# Fitting a minibinder to the ThsB TIR-like domain

The surface this binder covers is made of helices and loops, where aromatic side chains lie among polar and charged ones. It belongs to ThsB, a TIR-like domain-containing protein of the bacterial Thoeris antiphage system.

Target sequence: MAKRQFFYSFHYDNDVFRVQQIRNIGALEENKPVSANEWETVKKGGDAAIKRWIDDNMKYKSCLVVLIGSETASRPWVDYEIRKAWNDGKGVLGIYIHNLKCPRNGKCRQGANPFDNIYFTDGKTKLSSVVKTYNPNSFDAYNDIANNLENWIEAAISAR

Starting binder, 81 residues: MKAQVSLFKGDDYIVFEVEVELSELRKLAEKVRKLAKEKNKTRFSVILQKGNYLYDVPGEVEEGFKIYKADVKTTDHEEYN

Structure prediction before any mutation:
């Protein structure tokens, strides 16, 4: 029984609880974020090893979902992940997660749109002009995502 | 059931999963704190789902941890003990 496979990009330290809420939504629970020993070994191999790991883990995924918290756009590798997914013809979308509460701090501040930092070859058109971002409603962000996540992903894939 | 374990120092992190029962979560968190220290990390997290609840263990190597039982959808929560 095959399910769509996604690569999630998120800020591990800041957003781990919110990401687990999204995994609980159910249709998408098969992707693990990182193997501990694998990642530690990859990081010791330098930038080339990290890029290869990203390429390998994204290879058979249909879509990149960027989970946009307060610090997501500043992740060292988010730009590479976005460029790789887009240039490989995958679906690409962003979902703001600042309205998902966590027990530690509740909601967080809205972060920057990471697609604003990537330009087409004309040097003027931003990727954010064609990549959709969704901002779940503030009173029930969990159910807004739960009701719409599959449709958002299918739209992103179909747009490619 | 599986718990997700994360160990952090800034952008340097290690993540893995562990099979654990809810009754052993506190013992696991104690072991994770010790492991974070051994791996030269400063913070850690353990998250375990059972039913409609996430059991969240945000921790700091120097300060310790508390365990929170949170509704996965609403995040209404209380300290677990």
């Amino acid at each position: 029984m095959a399910k769509r496979q996604f690569f999630y990009s998120f800020h591990y330290d800041n957003d781990v609880f919110r990401v687990q809420q999204i995994r609980n939504i159910g249709a998408l629970e098969e992707n693990k974020p990182v193997s501990a020993n694998e990642w530690e070994t990859v990081k010791k191999g330098g930038d080339a090893a990290i890029k290869r790991w990203i390429d390998d883990n994204m290879k058979y995924k249909s879509c990149l979902v960027v989970l946009i918290g307060s610090e997501t756009a500043s992740r060292p590798w988010v730009d590479y992940e976005i460029r790789k997914a887009w240039n490989d013809g995958k679906g690409v979308l962003g979902i703001y997660i600042h309205n998902l509460k966590c027990p530690r701090n509740g909601k967080c501040r809205q972060g920057a749109n990471p697609f604003d930092n990537i330009y087409f070859t004309d040097g003027k058109t931003k990727l954010s002009s064609v990549v959709k971002t969704y901002n779940p409603n503030s009173f029930d962000a969990y159910n807004d995502i739960a009701n719409n996540l599959e449709n958002w992903i299918e739209a992103a894939i179909s747009a490619r | 059931m599986k718990a997700q374990v994360s160990l952090f120092k800034g952008d340097d992190y290690i993540v893995f999963e562990v099979e654990v029962e809810l009754s052993e979560l506190r013992k696991l968190a104690e072991k994770v704190r010790k492991l974070a220290k051994e791996k030269n990390k400063t913070r850690f997290s353990v998250i375990l789902q059972k039913g409609n609840y996430l059991y969240d263990v945000p921790g700091e190597v120097e300060e310790g941890f508390k365990i929170y039982k949170a509704d996965v959808k609403t995040t209404d929560h209380e300290e677990y003990n």

All structures here are computed, and each change in binding is a model's judgment of the predicted interface, not a measurement. Each round mutates the current lead, initially the starting binder.

## Round 1

What do F8→L, D12→E and L54→Y do? Predicted binding is weaker. They alter strands 1, 2 and 4, but neither design docks reliably, so contacts cannot explain why.

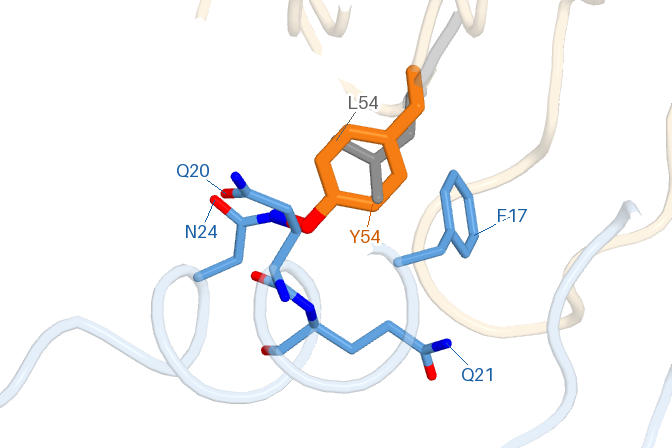
L54→Y with target F17, Q20, Q21 and N24, showing the old side chain gray, the new orange and target residues blue. Dashes in these pictures mark polar contacts in a single prediction; the description keeps to bonds found in a majority of the models.

## Round 2

How do R43→L, Q49→D and K73→L fare? The variant scores below the current lead. Strand 3 and a loop together lose two positive charges and gain a negative one, and placement stays uncertain.

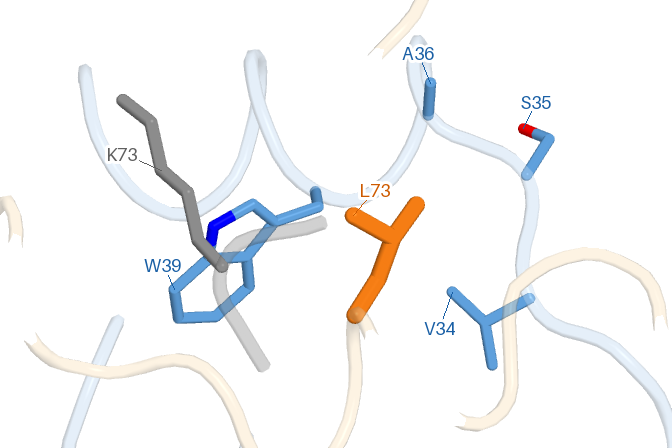
K73→L with target V34, S35, A36 and W39, the old binder overlaid on the new pose.

## Round 3

What follows from F8→K and D12→Y? Predicted binding is reduced. Strand 1 trades a ring for a charge and strand 2 does the reverse, without a dependable interface emerging.

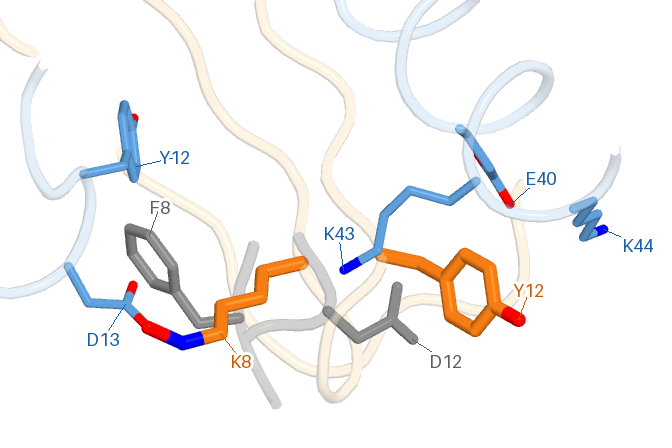
F8→K and D12→Y with target Y12, D13, E40 and K43.

## Round 4

What about V15→S and H77→F? Predicted binding is essentially unchanged. A hydroxyl on strand 2 and a hydrophobic ring on strand 6 leave the docking unresolved, and the starting binder stays.

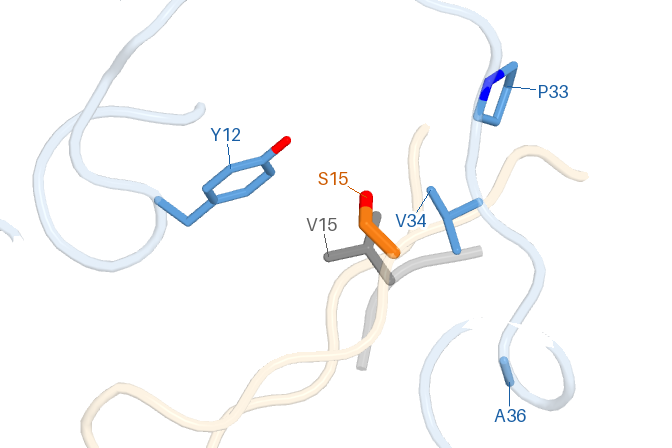
V15→S with target Y12, P33, V34 and A36.

## Round 5

Where do D11→S and I47→F leave the design? It is expected to be a weaker binder. A loop loses an acid and strand 3 gains bulk, with no trustworthy contacts to interpret.

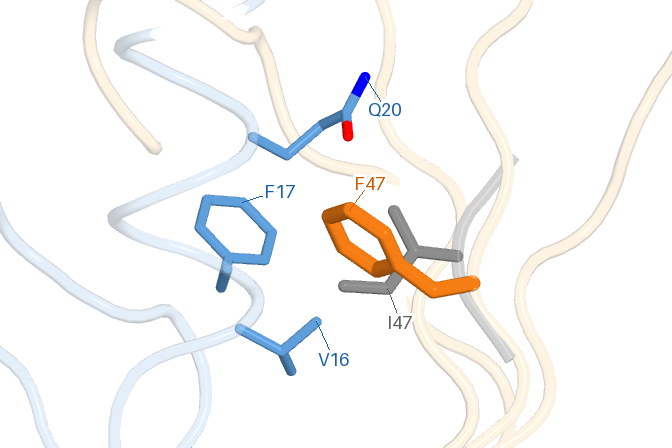
I47→F with target V16, F17 and Q20.

## Round 6

What happens with F16→D and H77→R? The pair scores below the current lead. Charges replace rings on strands 2 and 6, and the binder's position remains doubtful.

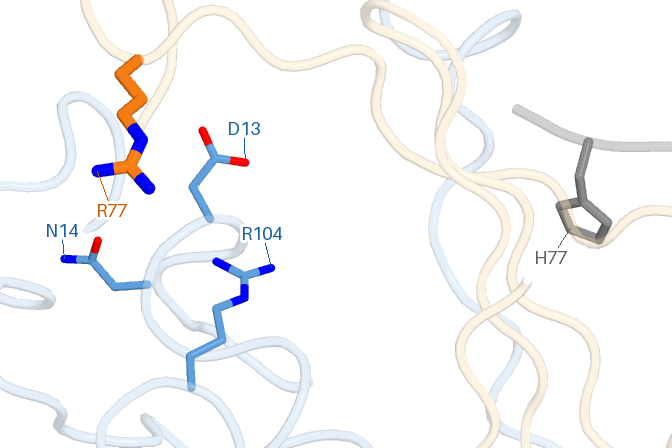
H77→R with target D13, N14 and R104, the old binder overlaid on the new pose.

## Round 7

How do F16→M and T75→D compare? Predicted binding is weaker. Neither a flexible chain on strand 2 nor the accompanying acid on strand 6 settles the pose.

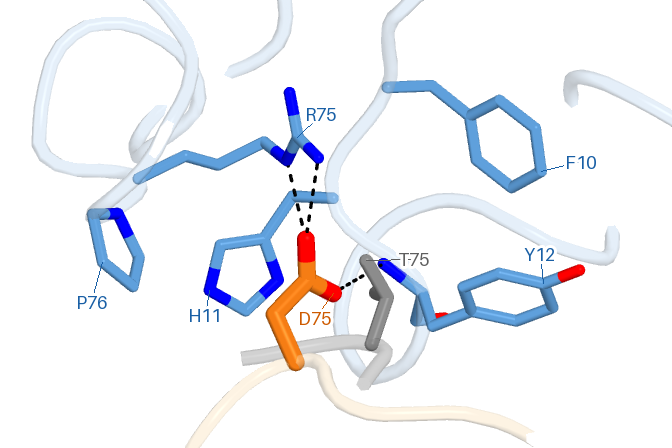
T75→D with target Y12, R75 and P76, the old binder overlaid on the new pose.

## Round 8

What comes of E17→W and R43→M? They reduce predicted binding. Strands 2 and 3 exchange charges for hydrophobic groups, but the complex is too uncertain to suggest a cause.

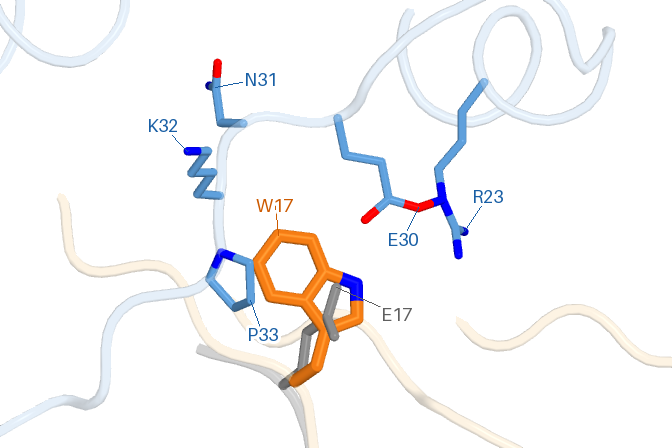
E17→W with target R23, E30 and P33.

## Round 9

What do Y13→R, R43→K and K73→Y bring? A weaker binder is expected. Positive and aromatic groups are redistributed over strands 2 and 3 and a loop, again without a credible docking.

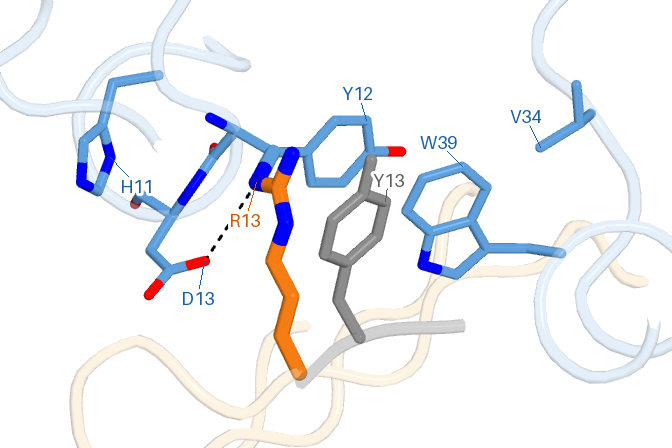
Y13→R with target Y12, D13 and W39.

## Round 10

How do P58→A and T75→G fare? Predicted binding is far stronger, and this variant becomes the current lead.

The binder now takes a definite position. Its A58, on strand 4, rests against target R104, while its G75, on strand 6, just grazes target F17, Q21, K101 and P103. Proline lacks a backbone NH and often distorts strands, so removing it may regularize the sheet. Glycine may allow a closer approach. Neither mutation is tested alone, so neither can take the credit.

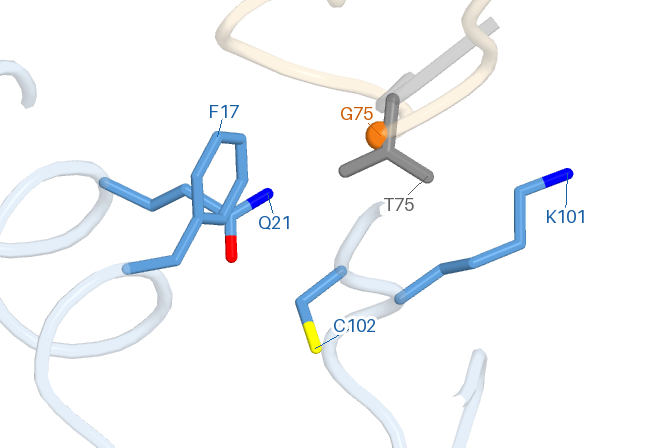
T75→G with target F17, Q21, K101 and C102.

## Round 11

What follows from D12→K, K39→I and V72→A? The variant scores far below the current lead.

Binder D12, on strand 2, forms a salt bridge with target K43, which a like-charged lysine cannot keep. On helix 1, isoleucine loses the faint contact of binder K39 with target E40. At loop position 72, alanine keeps the backbone hydrogen bond to target Q21 but no longer reaches target N24. These losses seem to outweigh a new contact between binder L54 and target Q21.

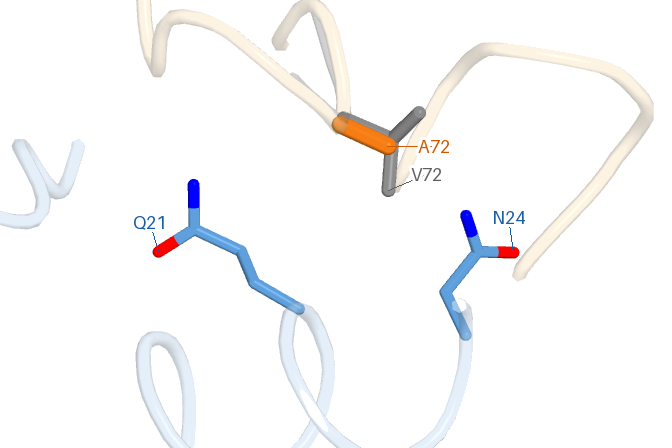
V72→A with target Q21 and N24.

## Round 12

What do S6→I and A70→M do? Predicted binding is sharply reduced.

On strand 1, isoleucine presses on target V16, which serine only brushes. On strand 5, methionine keeps alanine's contact with target P103 but exchanges target F17 for Q21. Binder H77 gains a hydrogen bond to the backbone of target P103, while binder V72 loses its backbone bond to target Q21. The added bulk may be displacing that loop.

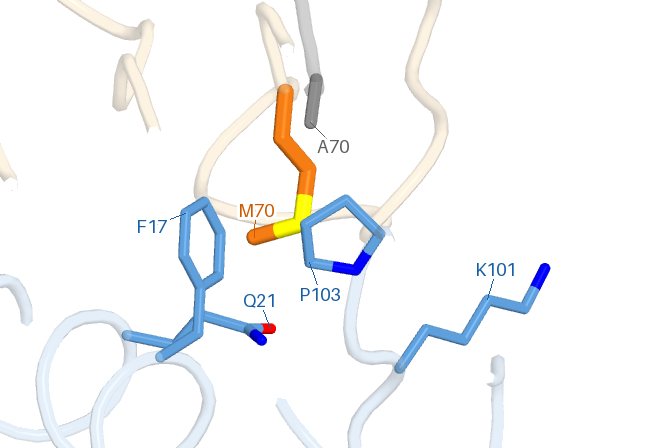
A70→M with target F17, Q21, K101 and P103.

## Round 13

What happens with I14→L, S45→N and L54→V? Predicted binding is improved, and all three carry forward.

Leucine on strand 2 meets target A36 and E40, just as isoleucine does. Position 45, on strand 3, trades a hydrogen bond to target R104 for contact with target V16. Valine on strand 4 still covers target F17 and Q20, and its smaller size may leave room for the new hydrogen bond from binder Q49 to target Q20. Binder H77 also bonds to the backbone of target P103, although binder I47 and D56 lose contact with target F17.

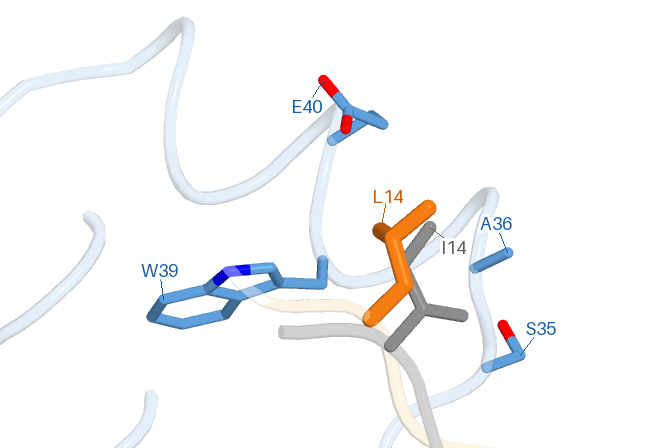
I14→L with target S35, A36, W39 and E40.

## Round 14

Where do E17→D, V54→T and V72→L leave the design? It is expected to be a much weaker binder.

The shorter acid on strand 2 loses target P33. Threonine at 54 keeps target F17 but loses Q20, and the hydrogen bond from binder Q49 to that glutamine disappears. Leucine at 72 adds target F17 and Q20 to valine's contacts, possibly crowding its neighbors. One side chain can touch more of the target while the interface as a whole suffers.

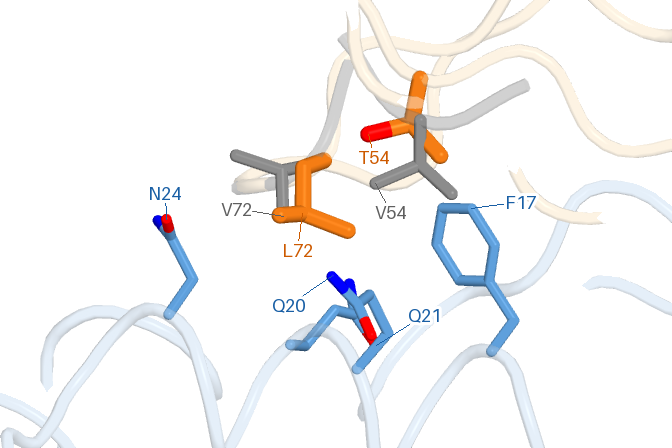
V72→L and V54→T with target F17, Q20, Q21 and N24.

## Round 15

What comes of F8→N, F16→L and G75→P? Predicted binding is far weaker.

Binder F8 lies against target Y12 and D13, whereas asparagine only skims D13. Position 16 stays peripheral. Proline at 75 sits more firmly on target F17 and K101, but neighboring binder D76 loses its salt bridge to K101, perhaps because proline constrains strand 6. Binder Y13 and D56 also lose target W39 and P103 respectively, and new hydrogen bonds elsewhere apparently fail to compensate.

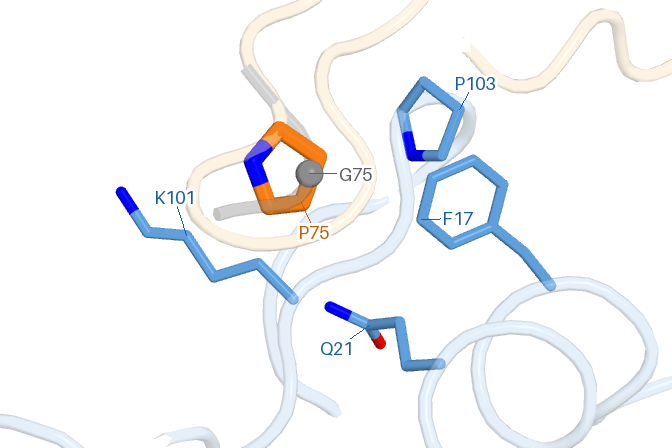
G75→P with target F17, Q21, K101 and P103.

## Round 16

How do F8→V and D56→Y compare? The variant scores above the current lead and replaces it.

On strand 4, binder D56 touches target P103 and forms a salt bridge with R104. Tyrosine gives up that charge pairing but spans target V16, F17, P103 and R104. A broad ring plausibly suits this largely nonpolar patch. Valine at 8 keeps target D13 and releases target Y12, whose backbone now hydrogen-bonds to binder S6. Either mutation could be responsible for the gain.

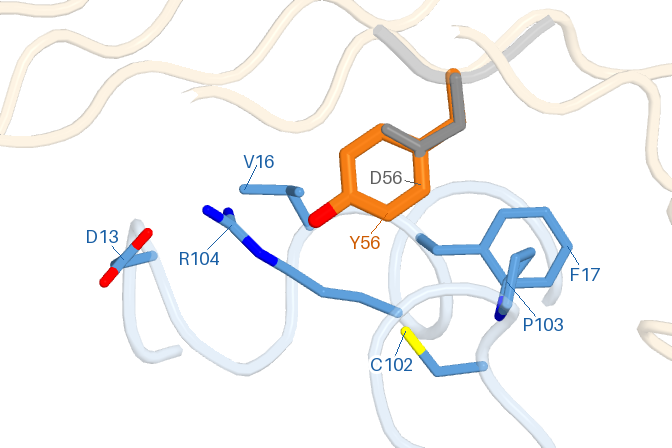
D56→Y with target V16, F17, P103 and R104.

## Round 17

What about V15→Y and T74→N? Predicted binding is about the same, so neither is kept.

Tyrosine on strand 2 retains valine's contact with target Y12, adds target F10 and hydrogen-bonds to target R23. Loop position 74 remains at the fringe of target Q21 and K101. Binder K39 loses its salt bridge with target E40, which may cancel the gains.

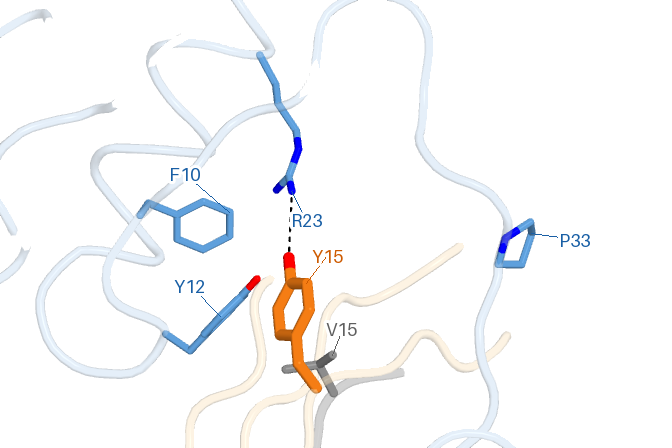
V15→Y with target F10, Y12, R23 and P33.

## Round 18

What do Y56→K, A58→R and A70→N bring? Predicted binding is greatly reduced, and the binder can no longer be placed reliably.

In the current lead, these three residues cover target V16, F17, P103 and R104. Two new positive charges probably repel target R104, while polar asparagine may suit target F17 less well than alanine does.

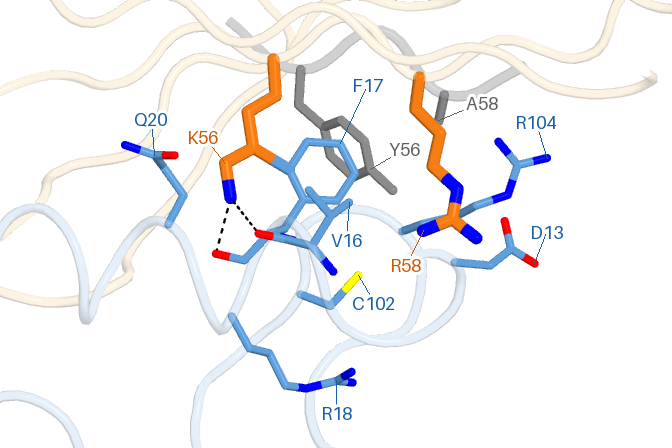
Y56→K and A58→R with target V16, F17 and R104.

## What this target wants

The best design comes from round 16 and scores far above the start. It carries F8→V, I14→L, S45→N, L54→V, D56→Y, P58→A and T75→G.

Final binder: MKAQVSLVKGDDYLVFEVEVELSELRKLAEKVRKLAKEKNKTRFNVILQKGNYVYYVAGEVEEGFKIYKADVKTGDHEEYN

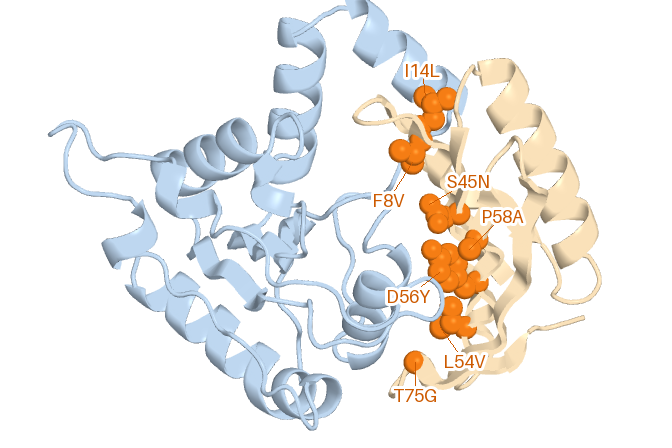
The final complex, with the target pale blue, the binder pale orange and side chains that differ from the start as orange spheres.

The predictions favor a largely nonpolar sheet face over target V16, F17, P103 and R104. The binder supplies an aromatic ring at 56, branched aliphatic chains at 47 and 54, and alanines at 58 and 70, with glycine nearby at 75. A second patch sets binder Y13, L14 and V15 against the surface formed by target Y12, W39 and E40.

Around these patches, the predictions favor matched polar partners. Binder N45 hydrogen-bonds to target D13 and R104, binder Q49 to target Q20 and N24, and the backbone of binder V72 and K73 to target Q21. Binder D12, K39, R43 and D76 form salt bridges with target K43, E40, D13 and K101, respectively.

The predictions disfavor variants with positive charge at binder positions 12, 56 or 58, larger side chains at 70, alanine or leucine in place of V72, or proline at 58 or 75. Because every mutation is tested alongside others, these preferences for single positions remain inferences.